The target is a DUF2695 domain-containing protein from Bacteroidota.

Target sequence: MPPKEEKQQRRQLHKERAQKDKMEFLRNLPLAQQTITDLFDNLDSELEFNGCEHDYTLTDRFLALQEIKLTDQMIEWFQDNGGYCDCEILWNIEEKFE

Starting nanobody sequence: EVQLAESGGGLVEPGGSLRLSCAASGRFRSIHTLGWGRQAPGKQRELVATIYDDGRTDYVDSVKGRFTISRDNAKNTVYLQMNSLKPEDTAVYYCNAVYRDLDGRKKSSWGQGTQVTVSS

Modelled complex:
Amino acid sequence: MPPKEEKQQRRQLHKERAQKDKMEFLRNLPLAQQTITDLFDNLDSELEFNGCEHDYTLTDRFLALQEIKLTDQMIEWFQDNGGYCDCEILWNIEEKFE
Amino acid sequence: EVQLAESGGGLVEPGGSLRLSCAASGRFRSIHTLGWGRQAPGKQRELVATIYDDGRTDYVDSVKGRFTISRDNAKNTVYLQMNSLKPEDTAVYYCNAVYRDLDGRKKSSWGQGTQVTVSS
Repeated sequence: MPPKEEKQQRRQLHKERAQKDKMEFLRNLPLAQQTITDLFDNLDSELEFNGCEHDYTLTDRFLALQEIKLTDQMIEWFQDNGGYCDCEILWNIEEKFE
Repeated sequence: EVQLAESGGGLVEPGGSLRLSCAASGRFRSIHTLGWGRQAPGKQRELVATIYDDGRTDYVDSVKGRFTISRDNAKNTVYLQMNSLKPEDTAVYYCNAVYRDLDGRKKSSWGQGTQVTVSS
């Protein structure tokens, strides 16, 4: 196989693997995807003014508006994805939905 | 960058009504959400009403049934109709937008605020 064709084949396989990983991530969300993306917008607004207390205070407040209780399962999911507080949820998790 | 200009504040008696407006202008790819926050003396700012790009709305319990948020996407304008106003609604009201800039980065912006005073 010519080097140019081998490089193109590697690039295609990498792209397909990345698409599969993203689909699996979206399939295993602890909340409806829309609720999570709405949370990101809410955190953008709240953090600019109120700042981060290095906990989940703003996330919990937002979920309460949706009549959703913040569970240990949700917290585990946030932490598995790099979100140990309100600001890390925004900075580390939102980009995974891009 | 998005610029936000609020108007419609004023002095009103308890039980009265006011309509706030906020025009968004500037350079942006899209506006995701529009909202209103308020800050009473000695208190932190709170978001009280949010409207999403698909028309869904959220309200804090203290204003549900009394305040109505709406948007006119053609004018990039958000409104807050405030009815049955109470003295505890006295605050500076700030317009808020969450948007994508021309580079596709998500950003937020707050306006300069408009005073609402509910007093007899």

All structures and binding effects here are computed predictions, not laboratory measurements.

Q: What do Arg29Pro, His32Asn and Asp58Asn do to the starting binder?

A: Together they are predicted to improve binding, and this mutant becomes the incumbent, the design to build on. In CDR1, position 29 makes no lasting contact and position 32 still only grazes target Asp41. In CDR2, Asn58 loses the aspartate's hydrogen bond to target Gln66. Elsewhere, binder Thr33 gains a hydrogen bond to target Asp41, and binder Arg100 a salt bridge to target Glu94. No single change can be credited.

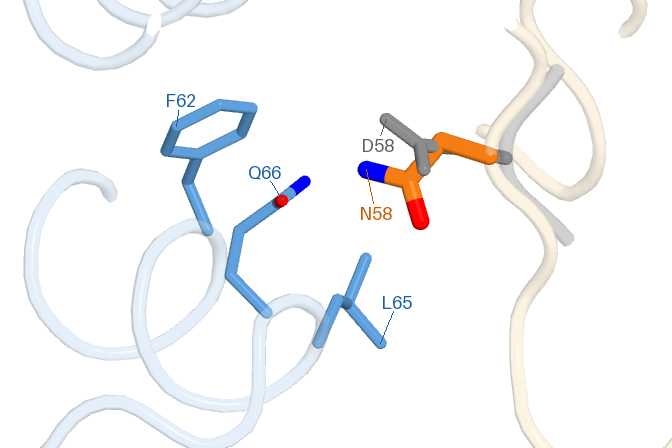
Asp58Asn near target Phe62, Leu65 and Gln66, with the old side chain gray, the new one orange and target residues blue. Throughout, dashed lines are the polar contacts of just the one model drawn; the description keeps to bonds found in a majority of the models.

Q: How does Asn32Ile fare with Asn58Asp?

A: This mutant is a poorer predicted binder. Asp58 recovers its hydrogen bond to target Gln66, but binder Thr33 and Val98 lose contact with target Asp41, which may outweigh that gain.

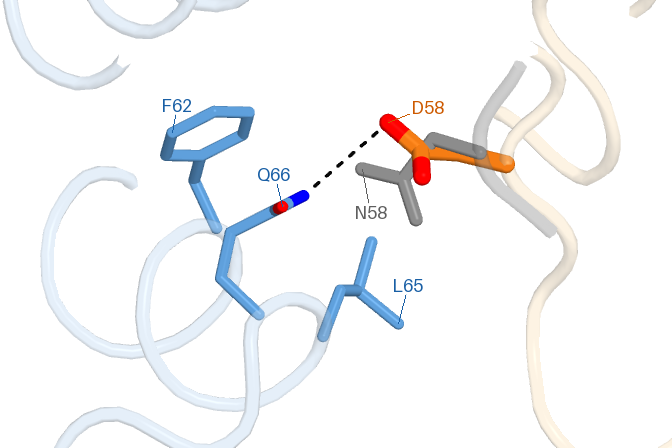
Asn58Asp beside target Phe62, Leu65 and Gln66.

Q: What happens with Tyr52Gln in CDR2?

A: It is expected to reduce affinity sharply. The tyrosine rests against target Asp38, and with glutamine no reliable binding arrangement emerges, suggesting that the ring matters.

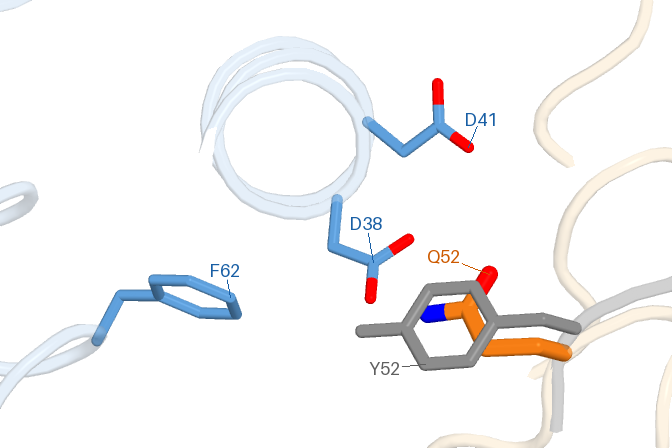
Tyr52Gln with target Asp38, Asp41 and Phe62.

Q: What about Asp54Asn, Val98Arg and Lys106Asn?

A: They are predicted to impair binding severely, leaving the binder's placement uncertain. In the incumbent's CDR3, Val98 lies against target Asp41 and Asp44, while Lys106 forms salt bridges with both and with target Glu94. Losing that charge pairing or crowding the valine's site could be responsible.

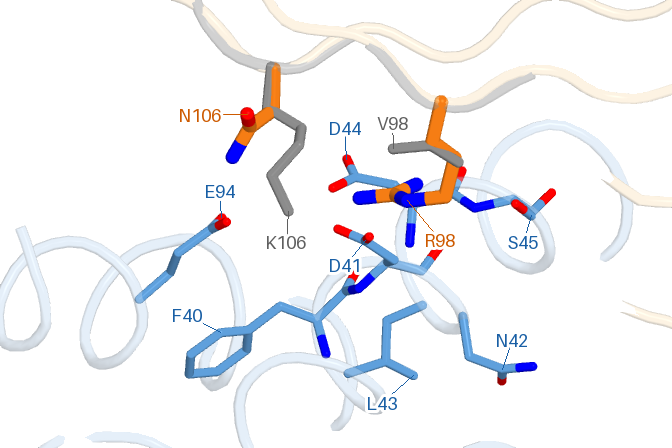
Lys106Asn and Val98Arg overlaid on the earlier pose, near target Asp41, Asp44 and Glu94.

Q: Does Asn96Ser in CDR3 make a difference?

A: It is predicted to be harmless, but brings no gain and is not kept. The shorter serine loses the hydrogen bond to target Ser45, so that bond appears dispensable.

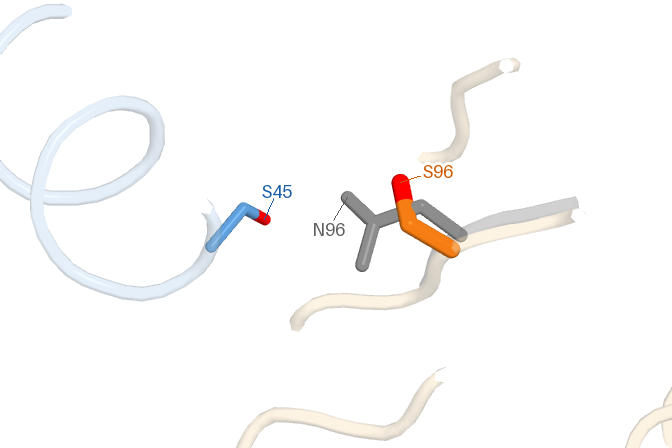
Asn96Ser beside target Ser45.

Q: What follows from Thr33Arg with Val98Tyr?

A: The mutant is far inferior by the score and has no dependable pose. Both original side chains are small and sit against target Asp41, so bulky replacements may not fit.

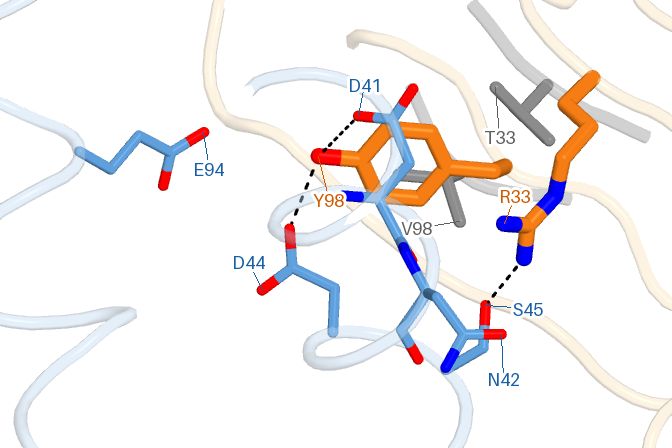
Val98Tyr and Thr33Arg near target Asp41 and Asp44.

Q: How do Tyr52Phe, Lys106Leu and Ser108Arg perform?

A: They are predicted to be very harmful, and the complex cannot be modelled with confidence. Leucine cannot replace the lysine's salt bridges, a plausible cause. However, the binder also changes where it meets target Asp38 and Glu48, at positions 52 and 108.

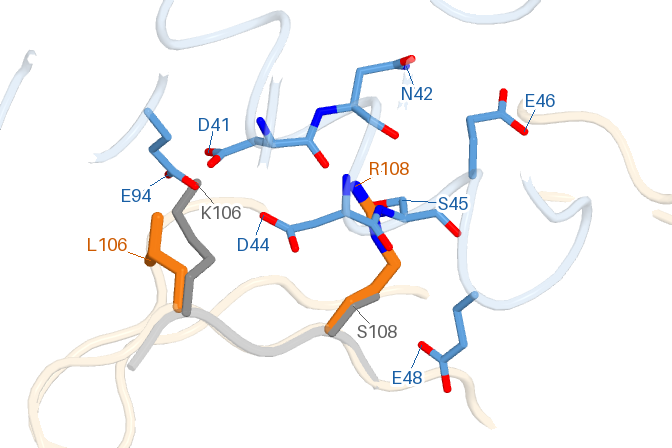
Lys106Leu and Ser108Arg overlaid on the earlier pose, near target Asp41, Asp44, Glu48 and Glu94.

Q: And Asn32His, Asn96Thr and Val98His?

A: This is a much poorer predicted binder, with no trustworthy placement. The starting design accommodates His32, and position 96 tolerates serine, so suspicion falls, without proof, on the larger His98 beside target Asp41 and Asp44.

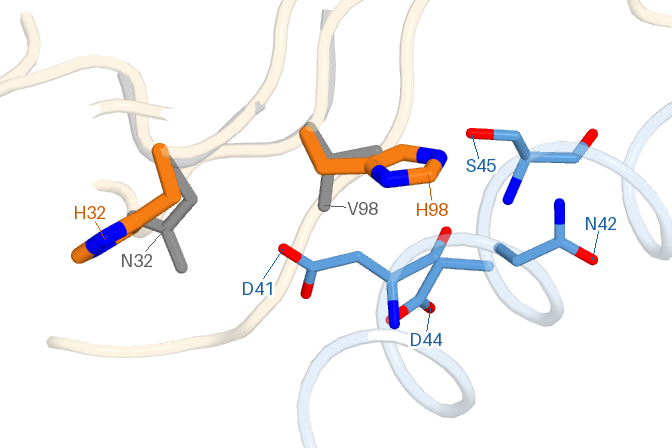
Val98His and Asn32His overlaid on the earlier pose, near target Asp41 and Asp44.

Q: What does Asp54His do in CDR2?

A: It is expected to enhance affinity and joins the incumbent. The aspartate only brushes target Gln34, whereas histidine lies against target Gln34 and Asp38 and hydrogen-bonds to both. Removing a negative charge near an acidic residue probably helps too. Binder Arg56 also gains hydrogen bonds to target Thr35 and Gln66.

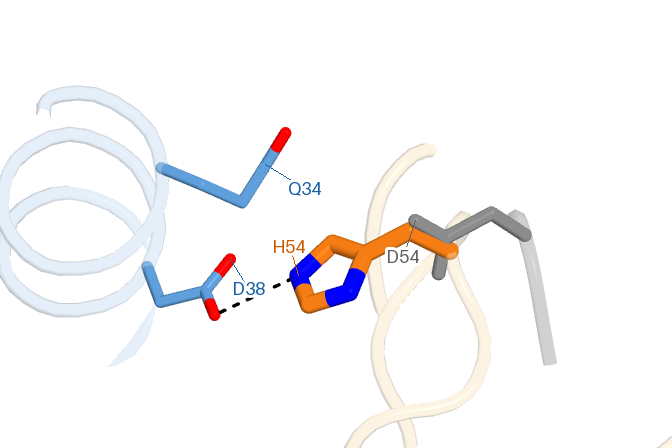
Asp54His with target Gln34 and Asp38.

Q: How does Ser108Asn in CDR3 compare?

A: It is about level by the score, so the incumbent stays. Asparagine keeps the hydrogen bond to target Glu48 and adds one to the backbone of target Asp44, without evident benefit.

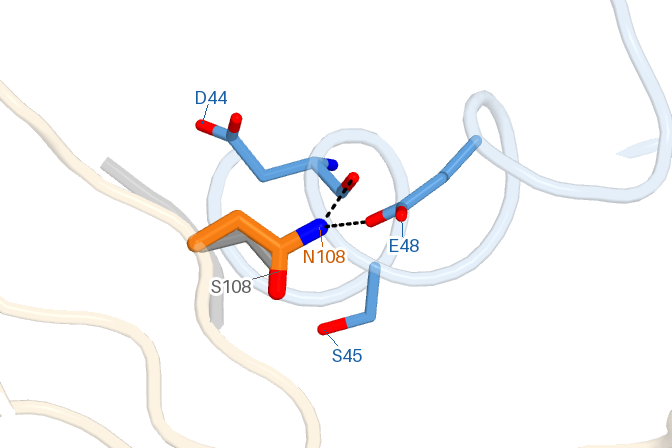
Ser108Asn near target Asp44, Ser45 and Glu48.

Q: What comes of Asn96Ser, Val98Tyr and Lys106Tyr?

A: The combination is predicted to impair binding. The binder adopts a different pose, with Ser96 hydrogen-bonded to target Tyr84 and its Tyr98 against target Tyr56, Ile75 and Gln79. These contacts apparently do not make up for the old ones, including the lysine's salt bridges.

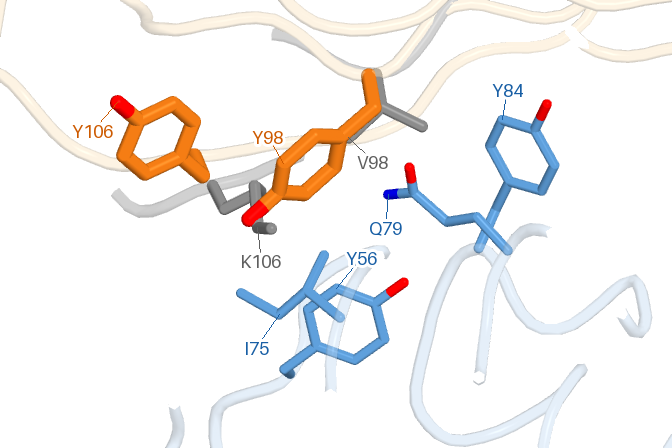
Val98Tyr and Lys106Tyr with target Tyr56, Ile75, Gln79 and Tyr84, the old binder overlaid on the new pose.

Q: What is the effect of Tyr52Ser?

A: It is expected to reduce affinity greatly. Serine scarcely reaches target Asp38, and binder His54, Arg56 and Asn58 each lose some packing. As with glutamine, the missing ring is the likely reason.

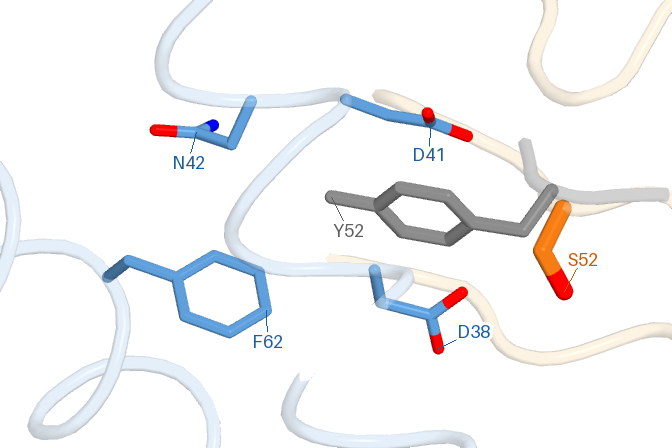
Tyr52Ser with target Asp38, Asp41, Asn42 and Phe62.

Q: How does Asn32Ile behave alone?

A: It is predicted to be harmful. Isoleucine makes closer contact with target Asp41, but neighbouring binder Thr33 loses its hydrogen bond and packing there. The earlier Ile32 mutant shows the same loss, suggesting that isoleucine displaces a more useful contact.

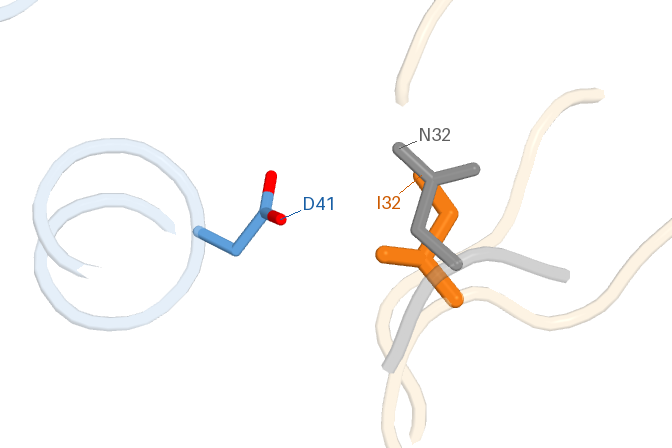
Asn32Ile beside target Asp41.

Q: What about Asn58Asp, Lys106Arg and Ser108Arg?

A: They are predicted to be roughly neutral and are not kept. Arg106 preserves salt bridges to target Asp41 and Glu94, binder Arg108 pairs with target Asp44 and Glu48, and position 58 keeps its contacts. Binder Arg56, however, lets go of target Thr35 and its salt bridge with target Asp38, perhaps cancelling any gain.

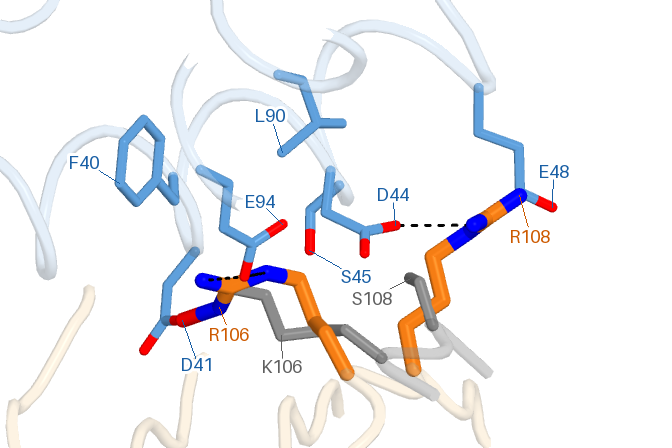
Lys106Arg and Ser108Arg near target Asp41, Asp44, Glu48 and Glu94.

Q: Where does Tyr52Glu with Asn58Asp stand?

A: It is far inferior by the score, and no convincing complex emerges. The changes remove the ring next to target Asp38 and bring more negative charge to an acidic surface, probably adding repulsion to lost packing.

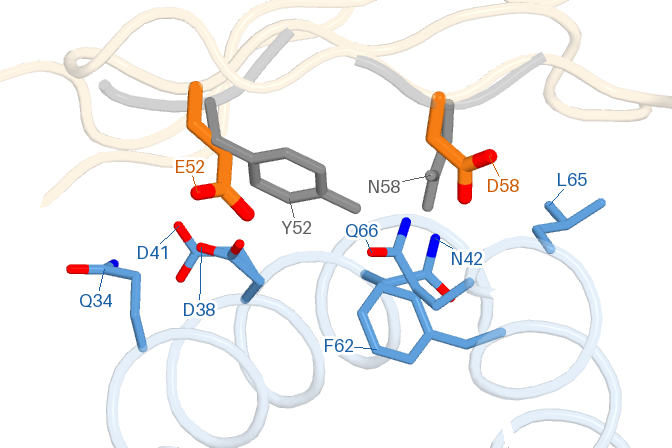
Tyr52Glu and Asn58Asp overlaid on the earlier pose, near target Asp38, Phe62, Leu65 and Gln66.

Q: What do Arg56His, Arg100His and Lys106Val yield?

A: They yield a much poorer predicted binder, whose position is unresolved. Between them, the original residues form salt bridges with target Asp38, Asp41, Asp44, Glu94 and Glu98. Largely uncharged replacements presumably forfeit that attraction, though their separate effects are unknown.

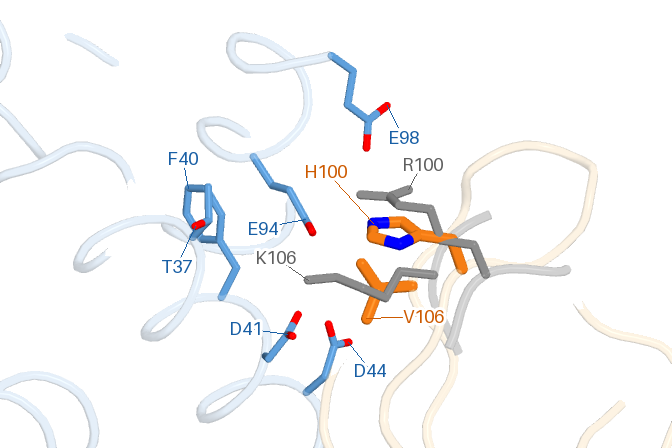
Lys106Val and Arg100His overlaid on the earlier pose, near target Asp41, Asp44, Glu94 and Glu98.

Q: How do Arg56Lys and Val98Met fare?

A: The pair is predicted to impair binding badly and gives no reliable pose. Lysine keeps the charge but may not reproduce arginine's bonds to target Thr35, Asp38 and Gln66. Methionine may be too long for the valine's place against target Asp41 and Asp44. Either could be responsible.

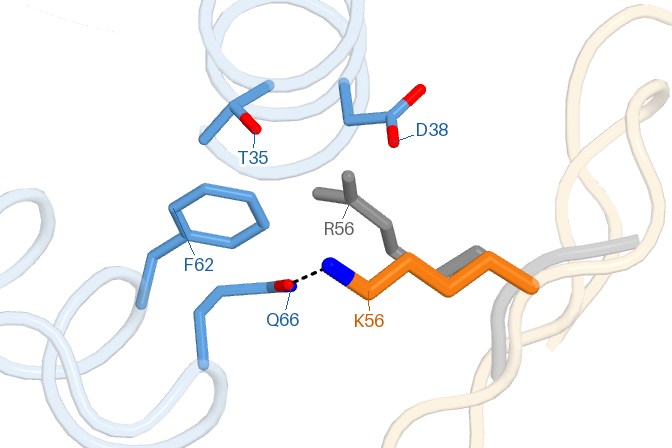
Arg56Lys with target Thr35, Asp38, Phe62 and Gln66.

Q: What happens with Leu34Ser and Tyr52Phe?

A: Together they are predicted to be helpful, and both are kept. Phe52 retains contact with target Asp38 and also settles against target Asn42 and Phe62, so the ring may sit better without its hydroxyl. Position 34 in CDR1 has no stable target contact before or after, though an indirect contribution is possible.

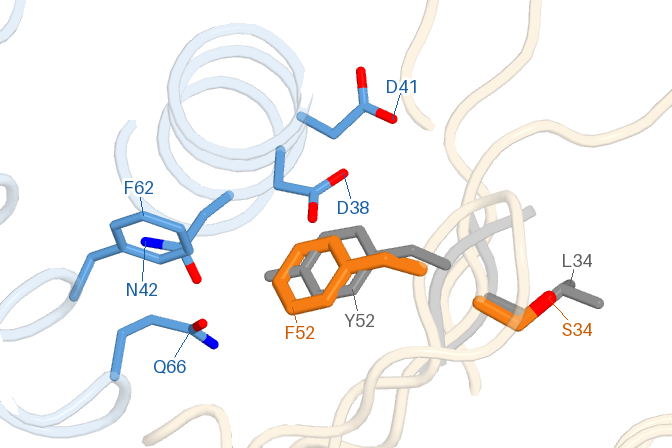
Tyr52Phe and Leu34Ser, shown with target Asp38, Asn42 and Phe62.

The best design overall carries Arg29Pro, His32Asn, Leu34Ser, Tyr52Phe, Asp54His and Asp58Asn. It is a far better predicted binder than the start, with an interface modelled at moderate confidence.

Final sequence: EVQLAESGGGLVEPGGSLRLSCAASGRFPSINTSGWGRQAPGKQRELVATIFDHGRTNYVDSVKGRFTISRDNAKNTVYLQMNSLKPEDTAVYYCNAVYRDLDGRKKSSWGQGTQVTVSS

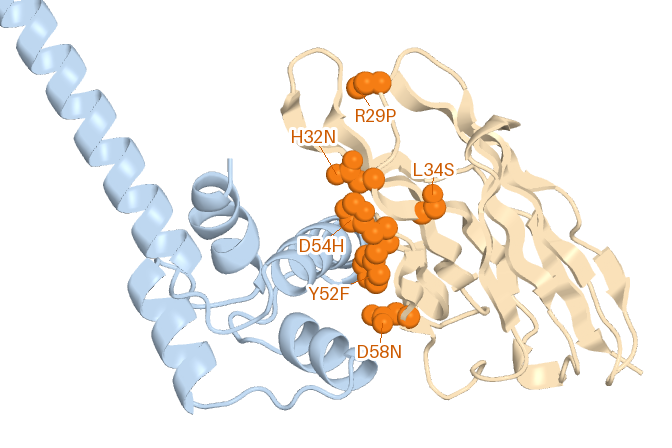
The final complex, with the target pale blue, the binder pale orange and side chains that differ from the start as orange spheres.

The predictions favor a binder that meets this acidic, largely helical surface with positive charge: Arg56 for target Asp38, Arg100 for target Glu94 and Glu98, and lysine, or possibly arginine, at 106 for the patch around target Asp41. In CDR2 they favor an aromatic ring at 52 and a hydrogen-bonding histidine at 54. Against target Asp41, they favor the binder's compact Thr33 and Val98. Binder positions 96 and 108 tolerate an exchange of serine and asparagine.

The predictions argue against removing the ring at 52, placing acids at 52 or 54, putting isoleucine at 32, neutralizing 106 or enlarging 98, although the last two warnings rest only on mutants with several changes.